# Reading an antibody interface on SMYD2, one mutant at a time

Target, N-lysine methyltransferase SMYD2 from Myotis brandtii (possibly a single domain): MCGHFPQDKAKVKIRKLNDPPKAEAIRDMVRYARNVIEEFRRAKHYKYILDSWGEFTCMSELLEICELSQEKMSSVFEDSNVYMLHMMYQAMGVCLYIQDWEGALRYGQKIIKPYR

Starting antibody Fv: VH: QVQLVQSGAEVKKPGSSVKVSCKASGGIYNLPKLGWVRQAPGQGLEWVGSVYIRVGVPNYARKFQGRVTITADKSSNIAYMELTSLRFEDTAVYYCARTRSYLSSSSRSVPYAVMDVWGQGTTVTVSS VL: QSALTQPPSASGSPGQSVTISCTGTYNDVGYYDYISWYQQHAGKVPKLMIFENSKRPSGVPDRFSGSKSGNTASLTVSGLQAEDEADYYCSSYVTSSYTFVFGGGTKLTVL

This is the structural model for those sequences.
Amino acid sequence: MCGHFPQDKAKVKIRKLNDPPKAEAIRDMVRYARNVIEEFRRAKHYKYILDSWGEFTCMSELLEICELSQEKMSSVFEDSNVYMLHMMYQAMGVCLYIQDWEGALRYGQKIIKPYR
Amino acid sequence: QVQLVQSGAEVKKPGSSVKVSCKASGGIYNLPKLGWVRQAPGQGLEWVGSVYIRVGVPNYARKFQGRVTITADKSSNIAYMELTSLRFEDTAVYYCARTRSYLSSSSRSVPYAVMDVWGQGTTVTVSS
Amino acid sequence: QSALTQPPSASGSPGQSVTISCTGTYNDVGYYDYISWYQQHAGKVPKLMIFENSKRPSGVPDRFSGSKSGNTASLTVSGLQAEDEADYYCSSYVTSSYTFVFGGGTKLTVL
């Protein structure tokens, strides 16, 4: 099911920002994003340490965390934000590892969109 | 085997909030993911939401979005589910459950998750 | 209201086999690939009985078996015993939204 999406659930939710986020919300979201990156660094040893890590028993959990984190961060960050791009890059990497070529293509297209 | 222990029963008025706690033997941060499920009297099981404990990223059932907050507190080693703007329909037993994800053994890697260890439940009664 | 439909009740005599069905009903999510089953005795907490359609956790007797064909999963309880009297829930994990859904539950009565 990694990479299988119903049509209405394949889209990243686009959030319209009416007001700029407050400094507190930005600081909180940066702290969150850095914590997620650190947890991925601990899990980064794909084949060799996933079993020894134990708490993430399959690569699909990493993809799930990436996608839920993007949804959470999108309340404050735009898609071009460095933390958003980082999560999309990690999601693409997981998709490549598990041979979900459709998912990898989707994230690759999302990553290059702001640079077109 | 991990055991989940929840806080005691609560009686609340409509419009108020309730915060249910969940502790794990060996600590809540030894769990990857914690789910919350409720059961109204005489009714079935209903998933409320989940949180990946170490990263703190939650996911909520659409029905509860905006009213529920699921967290884990590193300093106390306790997980919480808070439900606000309580209604009479929120009267239920609320369970925390360890959630495990894994790849299927099929020819296609399909993410899958189950709730394999359950807390004893916390009865929340909403009455005037 | 659930995306997974179960009969509200089932019954059998001791020693017989009973099968409980669980059928997906929503087209917008497609098939649920994998079904789990939970047993709940009256006044007790749920217990995982079957995962990945047909696999049993350690400690679950082999008289509990599961299968899935197309959009319908089945839990079969063979050699029915009095202690099997309980509510049974099917469940699936919806990977497009990372959400859990439960069937409405089936009350199994041992006659």

Antibody residues are labelled HC (heavy chain) or LC (light chain) and numbered sequentially along each chain. Residues without a chain label belong to the target. Every structure and every effect on binding described here came from computation rather than experiment.

The site was largely helical and mixed acidic side chains (Glu39, Glu61, Glu64, Glu67) with hydrophobic ones (Tyr32, Val36, Ile65, Leu68). In the starting design, CDR-H2 lay across both kinds, while CDR-H3 reached Cys58 and Ser60. Glu64 formed a salt bridge with HC Lys33 and hydrogen bonds with HC Tyr52 and LC Tyr93. This design served as the first lead.

## LC D28Q

LC D28Q left predicted affinity essentially unchanged. Neither side chain at this CDR-L1 position made steady contact with the target, which probably explains why removing the charge mattered little despite a shift in pose. The mutation was not kept.

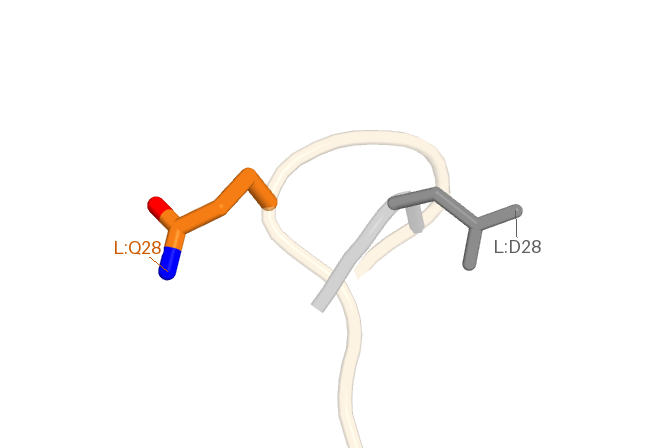
LC D28Q, with the old binder overlaid on the new pose and no target residue near enough to draw; close-ups show old side chains in gray, new ones in orange and target residues in blue. Only one of the repeated predictions is pictured each time, with dashes for its possible hydrogen bonds; the text follows the consensus of the predictions, so the two can differ.

## HC Y52F

HC Y52F ranked better and became the current lead. Removing the hydroxyl from this CDR-H2 residue cost a hydrogen bond to Glu64, but the ring stayed against Glu61, Glu64 and Ile65 and also reached Phe56. Elsewhere, framework HC Lys74 gained a salt bridge to Glu39. The position seemed to favor nonpolar packing over the hydrogen bond, perhaps because Glu64 had other partners.

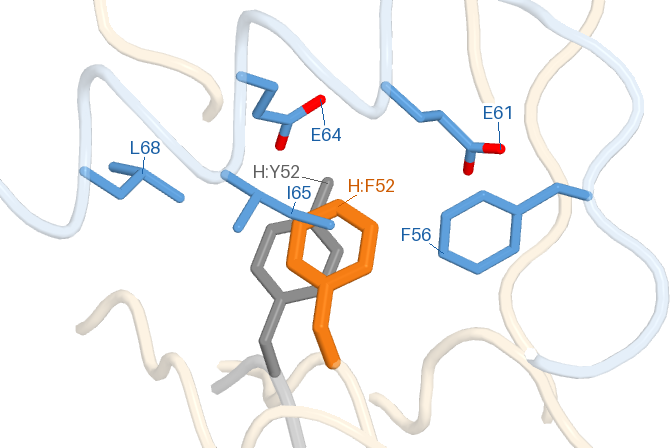
HC Y52F with target Phe56, Glu61, Glu64, Ile65 and Leu68.

## HC V57F, HC P58Q and LC T95M

Together, HC V57F, HC P58Q and LC T95M came out behind in the prediction and were dropped. HC Phe57 kept the valine's contacts with Tyr32 and Leu68 but traded Ile65 for Lys72. The other new side chains made no steady contact. The pose shifted and HC Phe52 lost Phe56 and Glu61, so the larger ring may have displaced the loop, though its effect was not isolated.

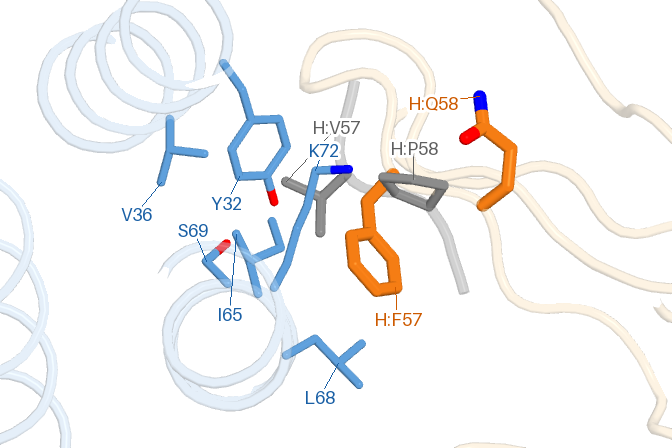
HC V57F and P58Q near target Tyr32, Val36, Ile65, Leu68 and Lys72.

## HC F52L, G56V and S101R

Combining HC F52L, G56V and S101R produced a large predicted loss, and the lead stood. HC Leu52 no longer reached Phe56 or Glu61, while HC Val56 made a backbone hydrogen bond to Lys72. In CDR-H3, HC Arg101 replaced the serine's hydrogen bonds to Thr57 and Glu61 with one to Ser60 and a salt bridge to Glu61, but sat near the like-charged Lys47. Lost packing and repulsion could both have contributed.

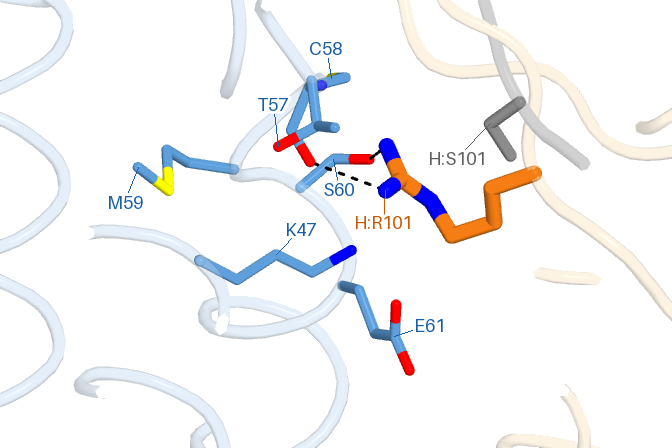
HC S101R among target Lys47, Thr57, Cys58, Ser60 and Glu61.

## HC N59L, HC Y102D and LC Y98L

The mutant carrying HC N59L, HC Y102D and LC Y98L ranked far worse and was discarded. In the lead, HC Asn59 had touched Leu68, HC Tyr102 had touched Thr57, and LC Tyr98 had rested against Glu64 and Leu68 while hydrogen bonding to Glu67. The mutant could not be placed reliably on the target, so no new contacts could explain the result.

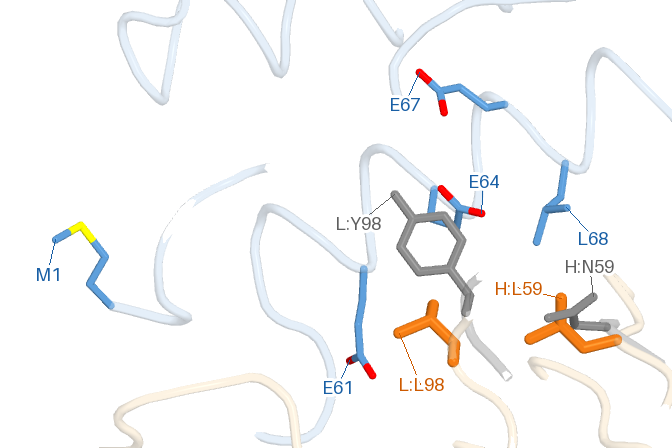
LC Y98L and HC N59L with target Glu61, Glu64, Glu67 and Leu68.

## HC R98Y, HC L103D and LC V29G

Predicted affinity increased with HC R98Y, HC L103D and LC V29G, and all three entered the current lead. The mutated residues explained little directly. HC position 98 lost a marginal contact with Glu55, HC Asp103 only grazed Thr57, Ser60 and Ile98 where leucine had met Cys58, and LC position 29 still made no steady contact.

The pose shifted, however, giving up contacts with Phe56 and bringing CDR-H1 residues HC Asn30 and HC Leu31 against Ala43. That repositioning may have supplied the gain.

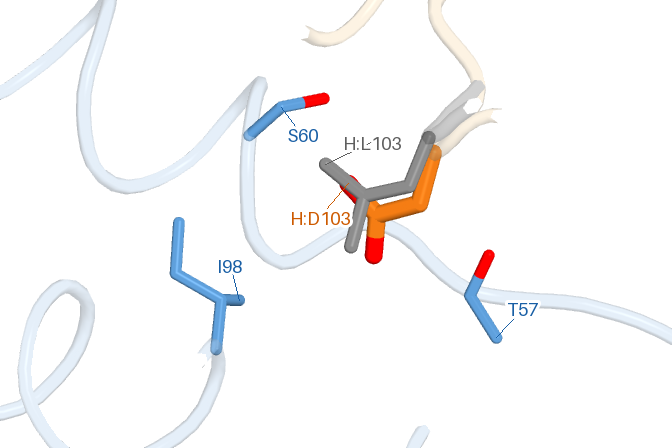
HC L103D near target Thr57, Ser60 and Ile98, with the old binder overlaid on the new pose.

## HC P111Y

HC P111Y was predicted to be harmless but no help, and was not adopted here. Proline at this CDR-H3 position had touched Ser60; tyrosine added Cys58 and a hydrogen bond to Glu64. The pose shifted and HC Val55 lost Val36, so gains and losses may have cancelled.

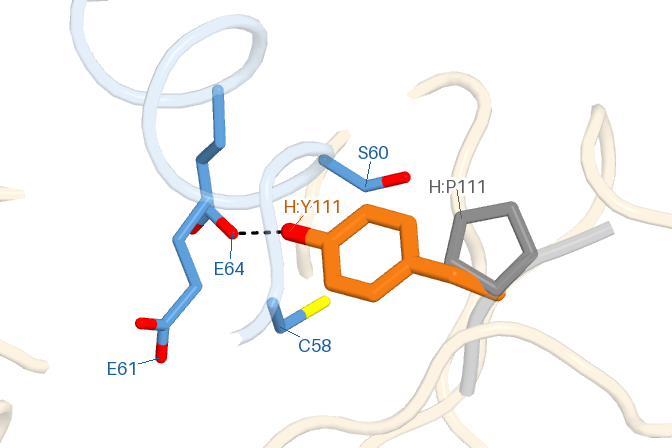
HC P111Y with target Cys58, Ser60, Glu61 and Glu64.

## HC V55I, HC S101R and LC Y93R

With HC V55I, HC S101R and LC Y93R, the mutant ranked about level with the lead, which was retained. The larger HC Ile55 added Tyr32 and Ile65 to the valine's contacts with Val36 and Glu39. LC Arg93 turned a hydrogen bond to Glu64 into a salt bridge, while HC Arg101 left Glu61 for Cys58. Extra positive charge near an acidic surface did not guarantee a predicted gain.

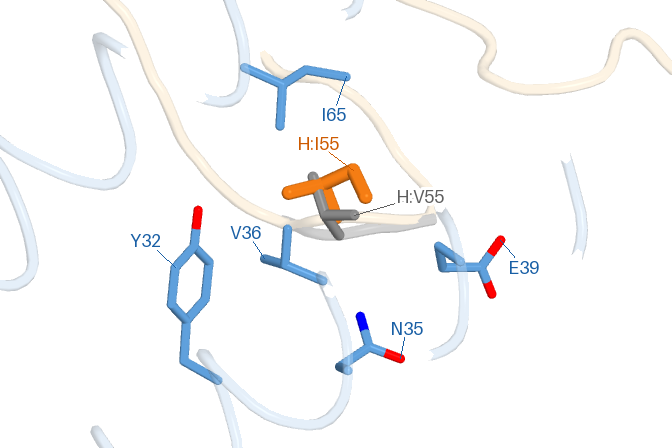
HC V55I beside target Tyr32, Asn35, Val36, Glu39 and Ile65.

## HC R54W, HC V55W and LC Y98K

Predicted affinity decreased sharply with HC R54W, HC V55W and LC Y98K, so none was kept. HC Trp54 lost the arginine's salt bridge to Glu39 and backbone hydrogen bond to Asn35. LC Lys98 formed a salt bridge to Glu67 in place of a hydrogen bond. HC Trp55 spread onto Phe40, Ala43 and Ile65, while HC Asn30 and HC Leu31 lost Ala43, suggesting that the bulky ring crowded out CDR-H1.

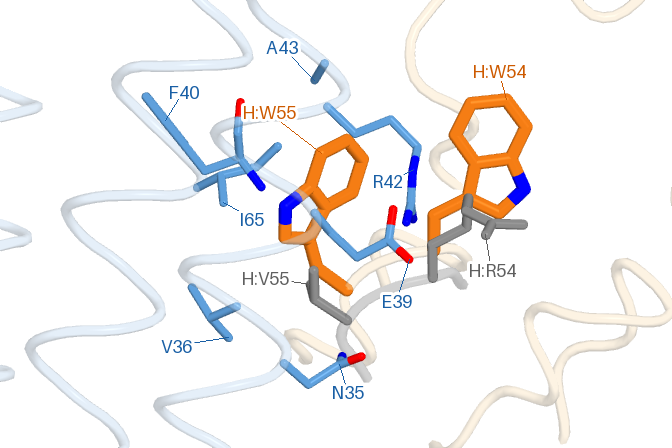
HC V55W and R54W with target Asn35, Val36, Glu39, Phe40, Ala43 and Ile65.

## HC K33T, R54Y and S101A

HC K33T, R54Y and S101A came out far behind in the prediction and were set aside. HC Thr33 lost the salt bridge to Glu64, and HC Ala101 lost contact with Glu61. HC Tyr54 lay along Tyr32, Asn35, Val36 and Glu39 but could not form the arginine's salt bridge. The antibody adopted a different pose, plausibly because several polar anchors disappeared together.

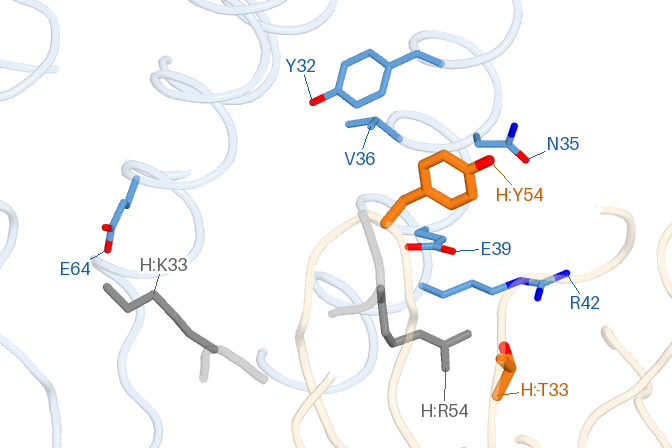
HC R54Y and K33T with target Tyr32, Asn35, Val36, Glu39 and Glu64.

## HC K33Q

Alone, HC K33Q was predicted to be very harmful, and the lead kept its lysine. The shorter, neutral glutamine made no steady contact where lysine had formed a salt bridge with Glu64, and the pose shifted. This single mutation pointed to the CDR-H1 charge pair as a central anchor, and its loss could also account for the preceding result.

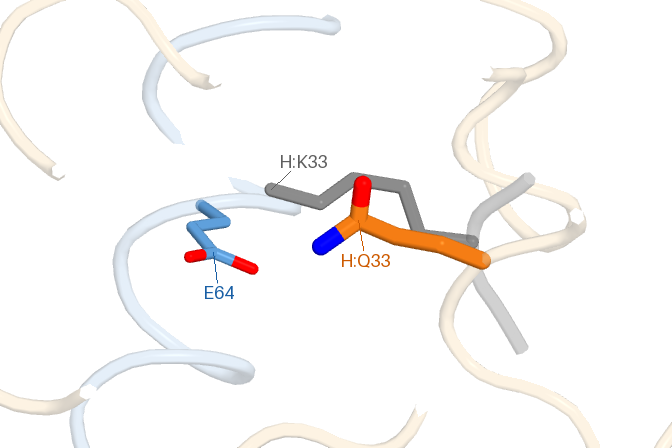
HC K33Q and target Glu64.

## HC P58V

HC P58V made no appreciable difference to the ranking and was not carried forward. Proline and valine both only brushed Leu68. Neighboring contacts rearranged a little, but this CDR-H2 side chain appeared peripheral.

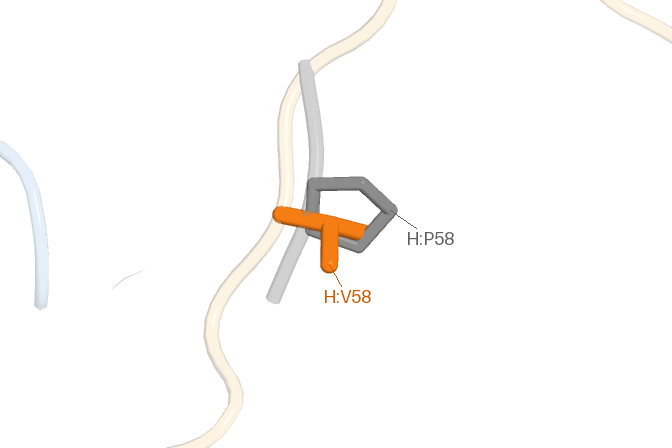
HC P58V, with no target residue near enough to draw.

## HC K33Q, F52R and Y102N

A large predicted loss followed HC K33Q, F52R and Y102N, leaving the lead unchanged. HC Arg52 formed salt bridges with Glu61 and Glu64, where phenylalanine had offered only packing, and HC Asn102 touched Cys58 instead of grazing Ser60. HC Gln33 scarcely reached Glu64. In this combination, supplying positive charge from another position did not make up for the missing lysine.

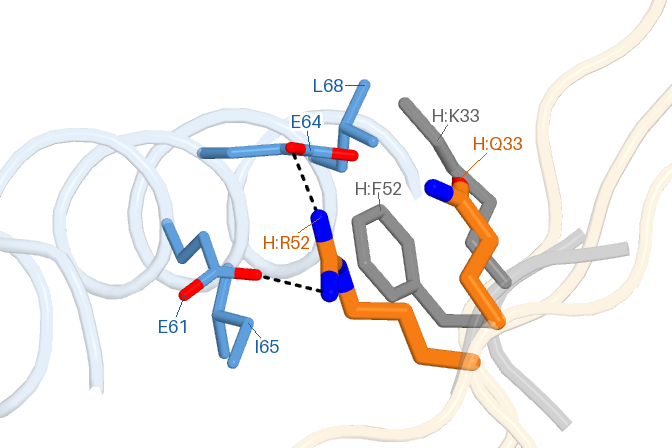
HC F52R and K33Q with target Glu61, Glu64, Ile65 and Leu68.

## HC F52L

By itself, HC F52L ranked worse and was rejected. Leucine kept contact with Glu64 but lost Glu61 and Ile65, and the hydrogen bond from LC Tyr93 to Glu64 also disappeared. Hydrophobicity alone seemed insufficient: the broad, flat ring probably covered this stretch of helix better than a branched side chain.

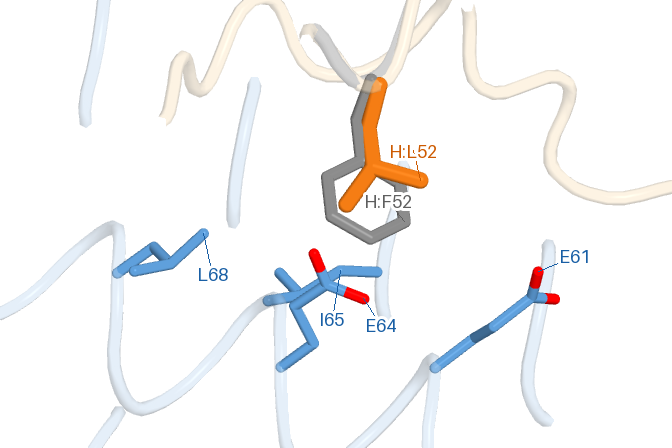
HC F52L against target Glu61, Glu64, Ile65 and Leu68.

## HC Y29F, HC L31M and LC Y98H

The prediction was about even for HC Y29F, HC L31M and LC Y98H, so the lead stayed. HC Phe29 lost the tyrosine's hydrogen bond to Glu61. HC Met31 kept Ile65 but exchanged Ala43 and Leu62 for Glu39, and LC His98 preserved the hydrogen bond to Glu67. These fairly conservative changes appeared to be tolerated as a group.

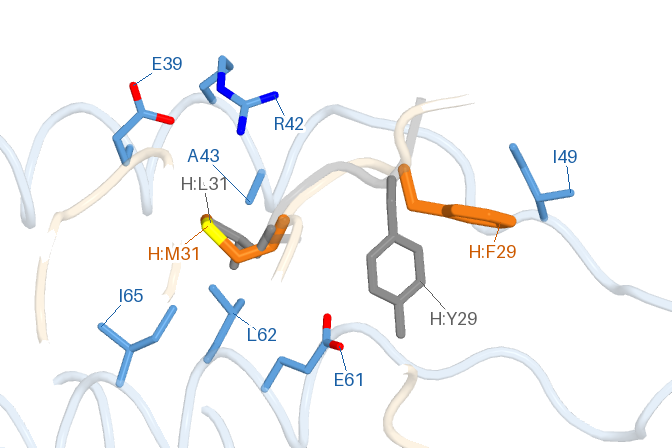
HC L31M and Y29F near target Glu39, Ala43, Glu61, Leu62 and Ile65.

## HC Y102R, HC D103F and LC Y98T

HC Y102R, HC D103F and LC Y98T brought neither a predicted gain nor a loss, and were not kept. HC Arg102 formed salt bridges with Asp51 and Glu55, where tyrosine had only skimmed Ser60. HC Phe103 replaced the aspartate's faint contacts with packing against Met59, Ser60, Val94 and Ile98. LC Thr98 lost the hydrogen bond to Glu67, which, along with a shifted pose, may have offset these additions.

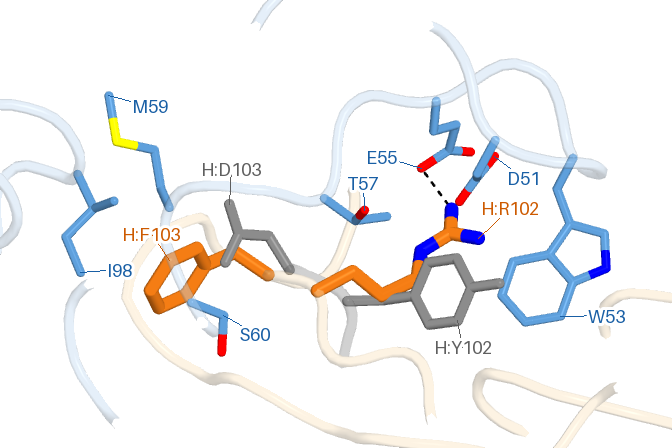
HC D103F and Y102R with target Asp51, Trp53, Glu55, Met59, Ser60 and Ile98.

## HC R54S, P58T and P111Y

The combination of HC R54S, P58T and P111Y came out ahead in the prediction and became the current lead. HC Ser54 gave up the salt bridge to Glu39 but also removed a positive charge from beside Arg42. HC Thr58, like proline, hardly met Leu68. HC Tyr111 again added Cys58 and a hydrogen bond to Glu64.

Because HC P111Y alone had been neutral, the gain presumably needed at least one of the other mutations. Relief of repulsion and the shifted pose were both possible causes.

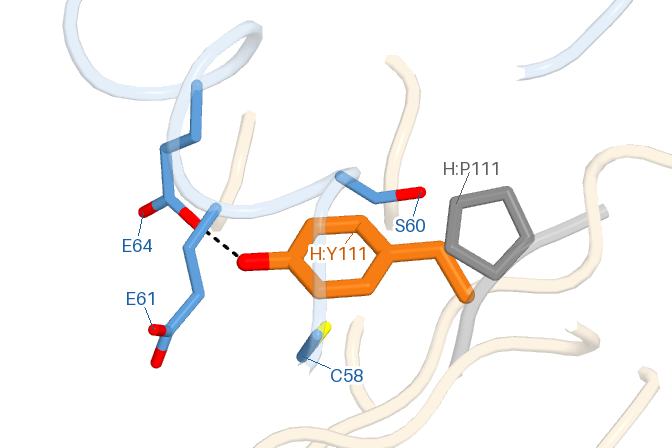
HC P111Y beside target Cys58, Ser60, Glu61 and Glu64.

## The resulting design

This last lead was the best overall and ranked far better than the start, with a confidently predicted interface. It carried HC Y52F, R54S, P58T, R98Y, L103D and P111Y, plus LC V29G.

Final sequence: VH: QVQLVQSGAEVKKPGSSVKVSCKASGGIYNLPKLGWVRQAPGQGLEWVGSVFISVGVTNYARKFQGRVTITADKSSNIAYMELTSLRFEDTAVYYCAYTRSYDSSSSRSVYYAVMDVWGQGTTVTVSS VL: QSALTQPPSASGSPGQSVTISCTGTYNDGGYYDYISWYQQHAGKVPKLMIFENSKRPSGVPDRFSGSKSGNTASLTVSGLQAEDEADYYCSSYVTSSYTFVFGGGTKLTVL

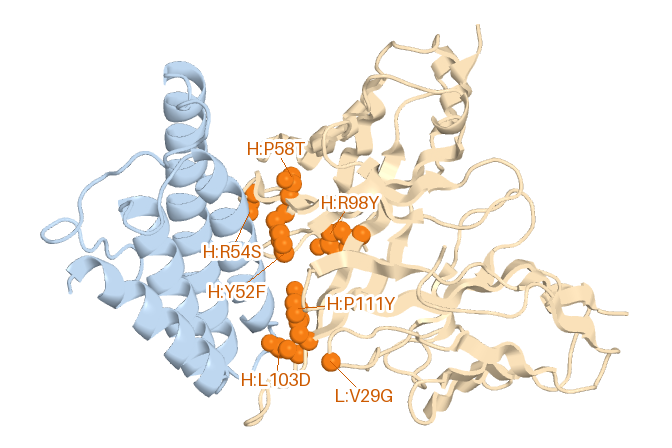
The whole final complex, with the target in pale blue, the binder in pale orange and side chains that differ from the start as orange spheres.

## What the predictions favor against SMYD2

Single mutations gave the firmest guidance. The predictions favored lysine at HC 33, paired with Glu64, and phenylalanine at HC 52, covering Glu61, Glu64 and Ile65. Neutralizing the lysine or replacing the ring with leucine lowered predicted affinity.

The final model suggested further preferences. Aliphatic side chains at HC 31, 55 and 57 gathered around Ile65. Tyrosines at LC 93 and HC 111 hydrogen bonded to Glu64, and LC Tyr98 to Glu67, although some mutants replaced these without a net predicted loss. Small polar side chains suited the region from Cys58 to Glu61, where HC Ser101 hydrogen bonded to Glu61 and HC Asp103 to Ser60 and the backbone of Met59. HC Lys74 paired with Glu39.

Bulky aromatics at HC 54, 55 and 57 appeared only in combinations that ranked worse, so they are best avoided, though none was tested alone. Added salt bridges or packing often brought no predicted gain. The predictions favored preserving the Glu64 anchor and fitting closely around it.